Q: The target is a tetratricopeptide repeat protein from an unclassified Oleiphilus, possibly a single domain: LESDPSFSLKTFEELHTKYPGTIAISIFLAEAEYSAGKKQDAFERLKQLLEFNPNNYPSALLLAELYDLEKRYAEAENILIKLTRAQEDNPLVWYMLSEIHGQAGNIVGLRQARAQFFILTGRYDQAIEQLQLGIKIAKPNSRLASIMKGQLDRAYDLKENPPF
The starting nanobody, numbered sequentially rather than by an antibody scheme, is: QVQLVESGGGLVQPRGSLRLSCAASGFTFSEYYMSWYRQAPGKEREMVSTITLRGYPKNYSDSVKGRFTISRDNAKNTVYLHMNSLKPEDTAVYYCNALSLIFDPWGQGTQVTVSS
How does it sit?

A: Mostly against helices. Binder CDR2 meets target E31, E65, D68 and L69, while CDR1 and CDR3 converge on target Y95 and F117. All structures and binding effects here are computed, not measured, and may be mistaken.

Q: What's the likely effect of P57Q/S100K on the nanobody?

A: Likely a large loss in binding, with no reliable pose. Binder P57 only grazes target L69, while S100 hydrogen-bonds to target E99. Lysine may be too long there, or CDR2 may need proline's rigidity.

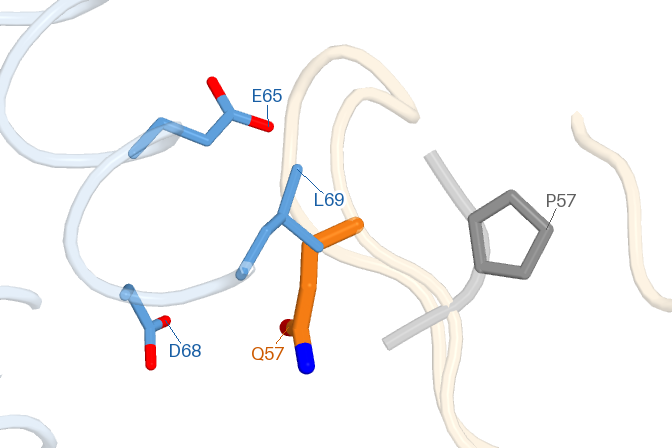
P57Q overlaid on the earlier pose, with the old side chain gray, the new orange, and target E65, D68 and L69 blue. Dashes in these pictures mark polar contacts in a single prediction; some don't hold up in repeat predictions, and the text doesn't count them.

Q: Is Y33R/T52D better, worse or the same?

A: Much worse, by prediction, with no dependable placement. Binder Y33 hydrogen-bonds to target D68, and T52 to target E65. Aspartate could repel E65, though losing tyrosine may matter too.

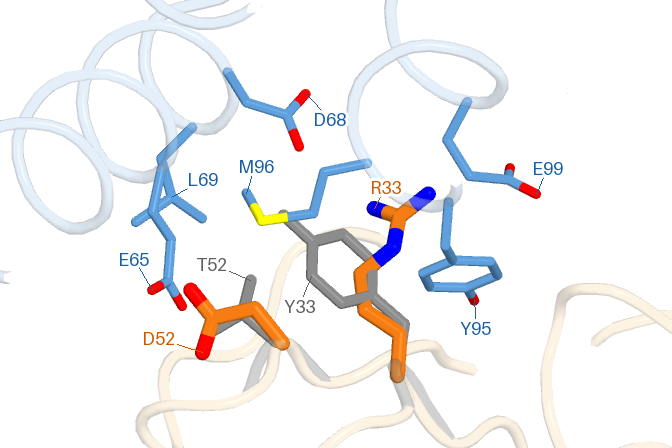
Y33R/T52D overlaid on the earlier pose, with target E65, D68, L69 and Y95.

Q: Does R54H in CDR2 weaken or strengthen binding?

A: It's predicted to strengthen it. Histidine gives up arginine's salt bridge to target E31, but keeps the packing on target E31, L62 and E65 and adds another hydrogen bond to E65. A compact ring may fit better, although neighboring contacts shift too. This becomes the working design.

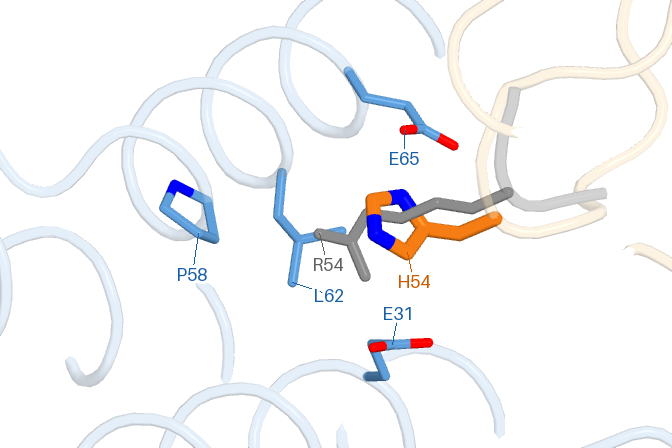
R54H with target E31, L62 and E65.

Q: Is Y32E predicted to bind more strongly?

A: No, it appears far weaker, and its position is uncertain. In CDR1, binder Y32 lies against target Y95 and F117, an aromatic patch that probably suits a ring better than a negative charge.

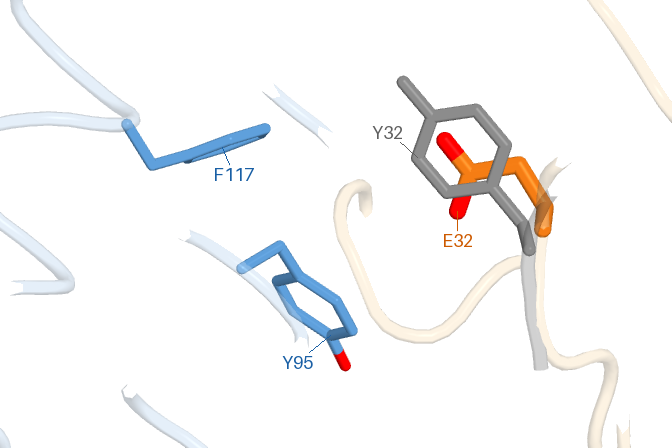
Y32E with target Y95 and F117.

Q: Is binding preserved, improved or reduced following E31V/Y33D?

A: Greatly reduced in the prediction, with no clear pose. Binder E31 rests on target L92, and Y33 touches target D68 and M96. Aspartate beside D68 could be repulsive, but valine's contribution can't be separated out.

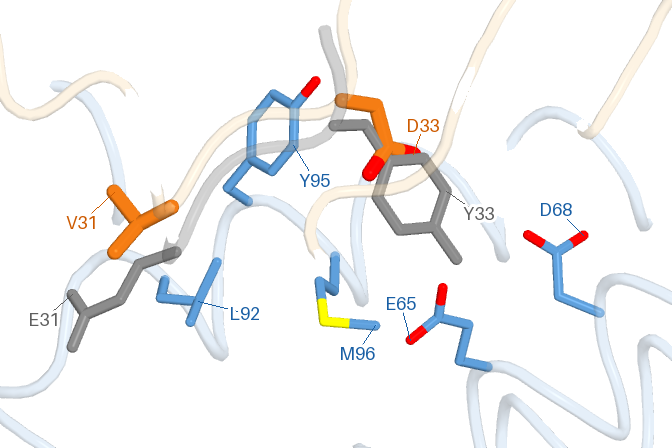
E31V/Y33D with target D68, L92, Y95 and M96.

Q: Does Y32F/F103M strengthen or weaken the complex?

A: It's expected to weaken it sharply, leaving the docking unresolved. Phenylalanine retains the ring that binder Y32 lays on target Y95 and F117, and binder F103 merely brushes target R123, so the contacts don't explain this.

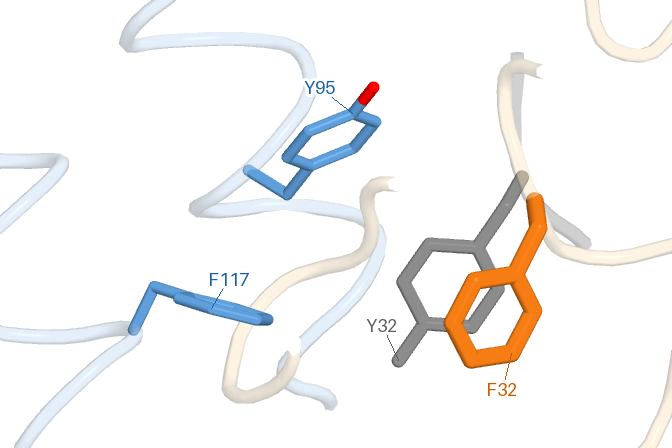
Y32F overlaid on the earlier pose, with target Y95 and F117.

Q: What's the likely effect of Y56R/P57Y?

A: Likely a large loss, without a trustworthy pose. Binder Y56 nestles against target Y34, L66 and L69 and hydrogen-bonds to the target E31 backbone. Arginine may suit that largely hydrophobic surface poorly, or replacing proline may reshape CDR2.

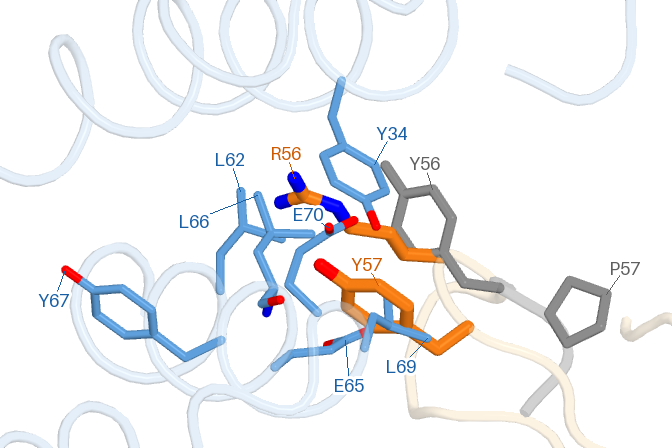
Y56R/P57Y overlaid on the earlier pose, with target Y34, L66 and L69.

Q: Is Y33W/T52H better, worse or the same as the working design?

A: Predicted to be far worse, with no convincing placement. Both side chains grow, which may crowd the site and disrupt their hydrogen bonds to target D68 and E65.

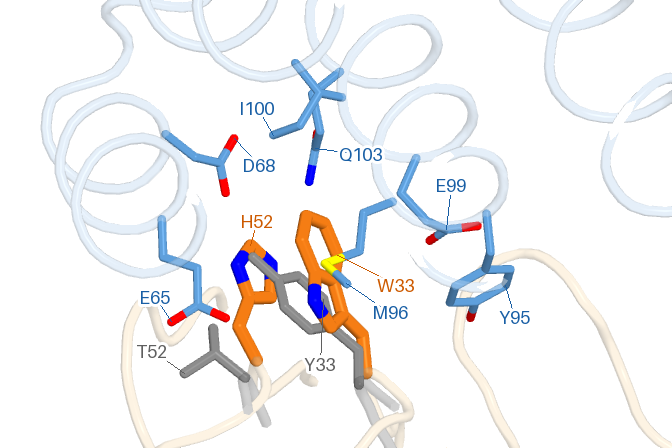
Y33W/T52H with target E65, D68 and M96.

Q: Does L101S/I102V in CDR3 weaken or strengthen binding?

A: It strengthens predicted binding. In the working design, both residues only skim target R123. Binder S101 makes no lasting contact, but V102 settles on target Y95 and F117 and forms a backbone hydrogen bond with R123. The smaller pair may let the loop seat better. Both mutations carry forward.

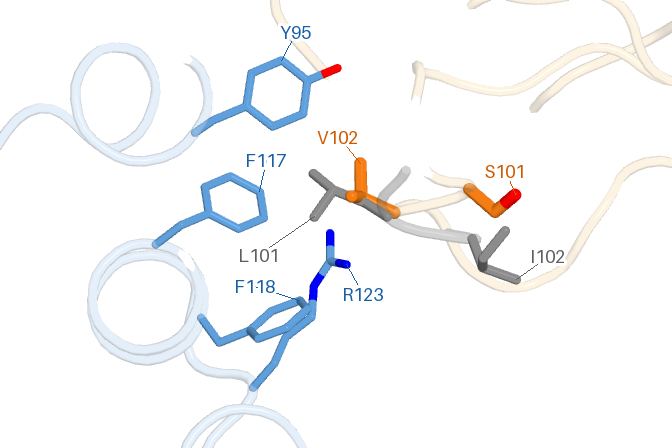
L101S/I102V with target Y95, F117, F118 and R123.

Q: Is S101F predicted to bind more strongly?

A: No, it appears weaker. Unlike serine, phenylalanine reaches target Y95, R114, F117 and F118. However, the working design's hydrogen bonds from binder Y56 to target S35 and binder S100 to target R114 disappear. The bulk may displace the rest of the interface.

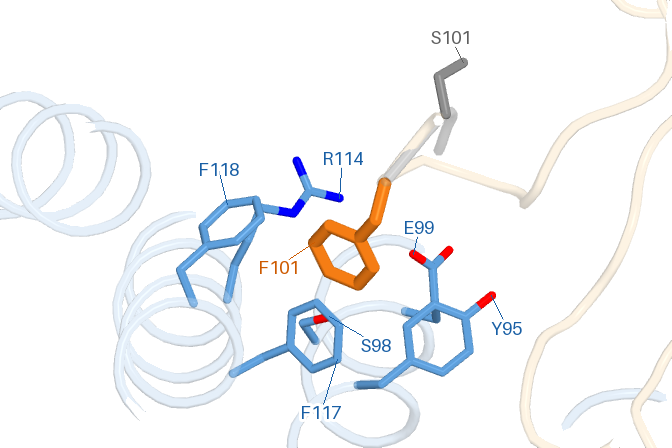
S101F with target Y95, R114, F117 and F118.

Q: Is binding preserved, improved or reduced following S100H?

A: Greatly reduced, as modelled. Serine hydrogen-bonds to both target E99 and R114, whereas histidine reaches only E99, and binder L53 loses its packing on target E65. Together with the earlier lysine variant, this suggests a need for a small side chain.

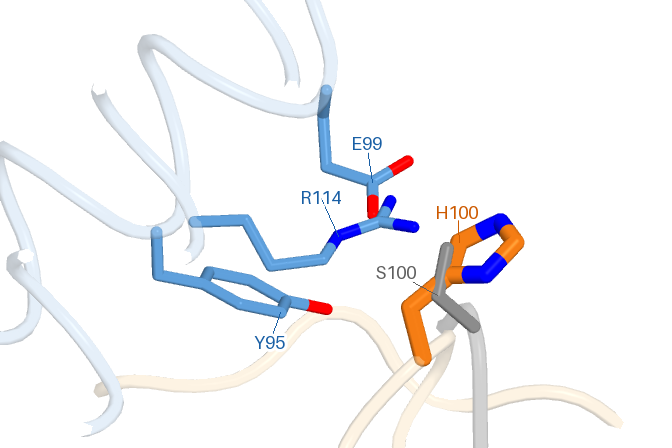
S100H with target Y95, E99 and R114.

Q: Does L53R strengthen or weaken the complex?

A: It's predicted to weaken it. Arginine still touches target L61 and gains a salt bridge with target E65, but leucine's packing and backbone hydrogen bond to E65 vanish. Despite new contacts elsewhere, close fit may matter more here than charge.

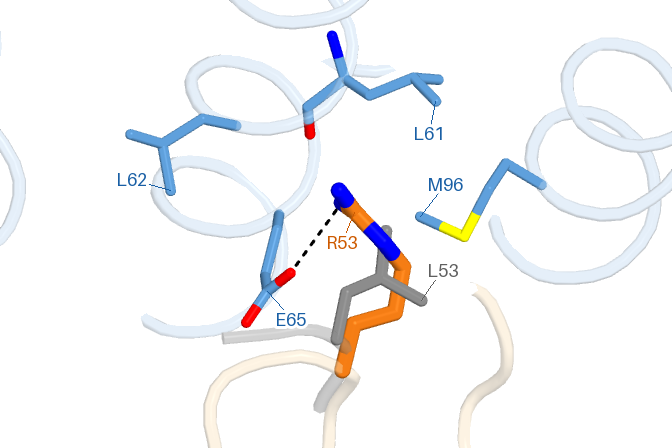
L53R with target L61, L62 and E65.

Q: What's the likely effect of L99K?

A: Likely no real change. The backbone hydrogen bond to target Y95 persists, and packing on target E99 becomes a salt bridge. The cost of stripping water from the charges may cancel the gain. Leucine stays.

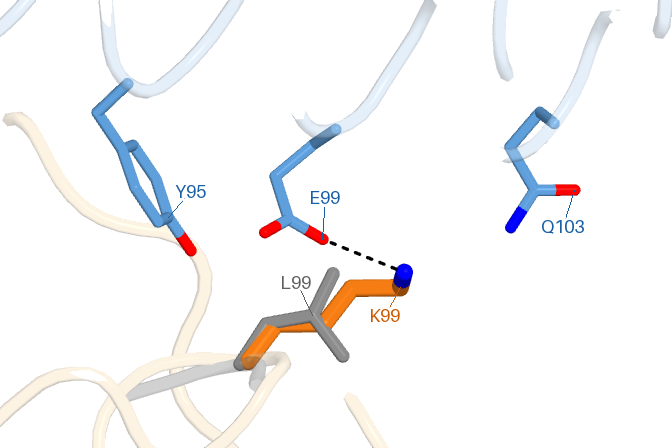
L99K with target Y95, E99 and Q103.

Q: Is F103I better, worse or the same?

A: Better, according to the prediction. Phenylalanine hardly reaches target R123, and isoleucine has no consistent target contact, so the contacts offer no explanation. An effect on CDR3's shape is possible. The working design takes this mutation.

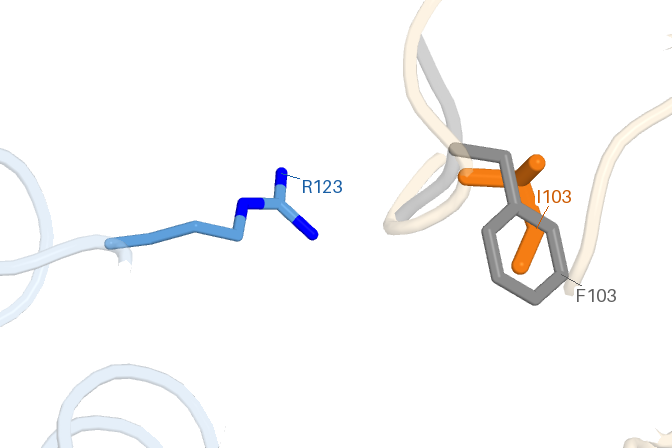
F103I with target R123.

Q: Does E31F/H54K weaken or strengthen binding?

A: It weakens computed binding. Binder F31 rests on target L92, as glutamate does. Binder K54 restores the salt bridge to target E31 but loses histidine's packing on target L62 and its extra hydrogen bond to E65. That trade may be unfavorable, though neither mutation is isolated.

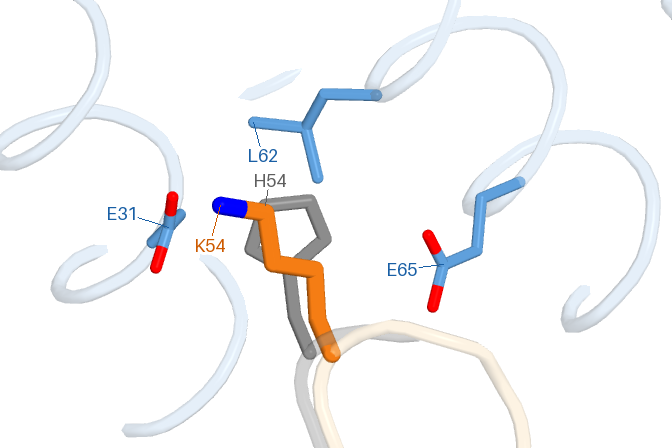
H54K with target E31, L62 and E65.

Q: Which design comes out best overall?

A: The one carrying R54H/L101S/I102V/F103I, predicted to bind far better than the start, with a confidently modelled interface: QVQLVESGGGLVQPRGSLRLSCAASGFTFSEYYMSWYRQAPGKEREMVSTITLHGYPKNYSDSVKGRFTISRDNAKNTVYLHMNSLKPEDTAVYYCNALSSVIDPWGQGTQVTVSS

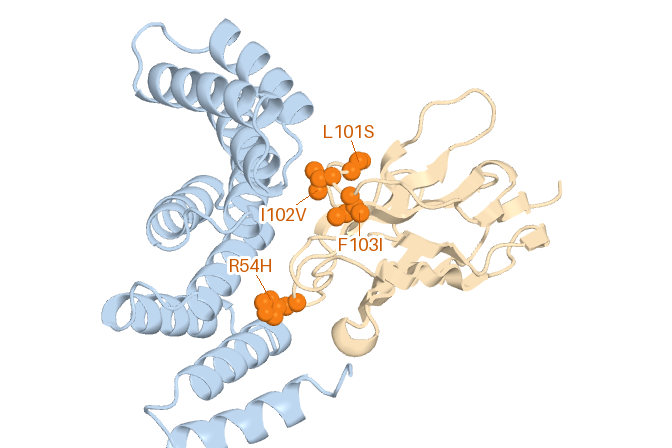
The final complex, with the target pale blue, the binder pale orange and the changed side chains as orange spheres.

Q: What does this target want from a binder?

A: The predictions favor closely fitting hydrogen-bond partners around its acidic residues. Binder T52, L53's backbone and H54 engage target E65, binder Y33 and K58 meet target D68, and a small binder S100 links target E99 and R114.

They also favor ring or hydrophobic packing: binder Y32 and V102 on target Y95 and F117, binder L53 on target L61, and binder Y56 on target Y34 and L69. In CDR3, serine is preferred to phenylalanine at 101, isoleucine to phenylalanine at 103, and 99 accepts leucine or lysine.

They argue against bulk at binder 100, glutamate at 32 and arginine at 53. Replacing binder Y33, T52, Y56 or P57 looks risky, though that evidence comes only from paired mutations. Although the surface is acidic, no variant that adds a positive residue improves predicted binding.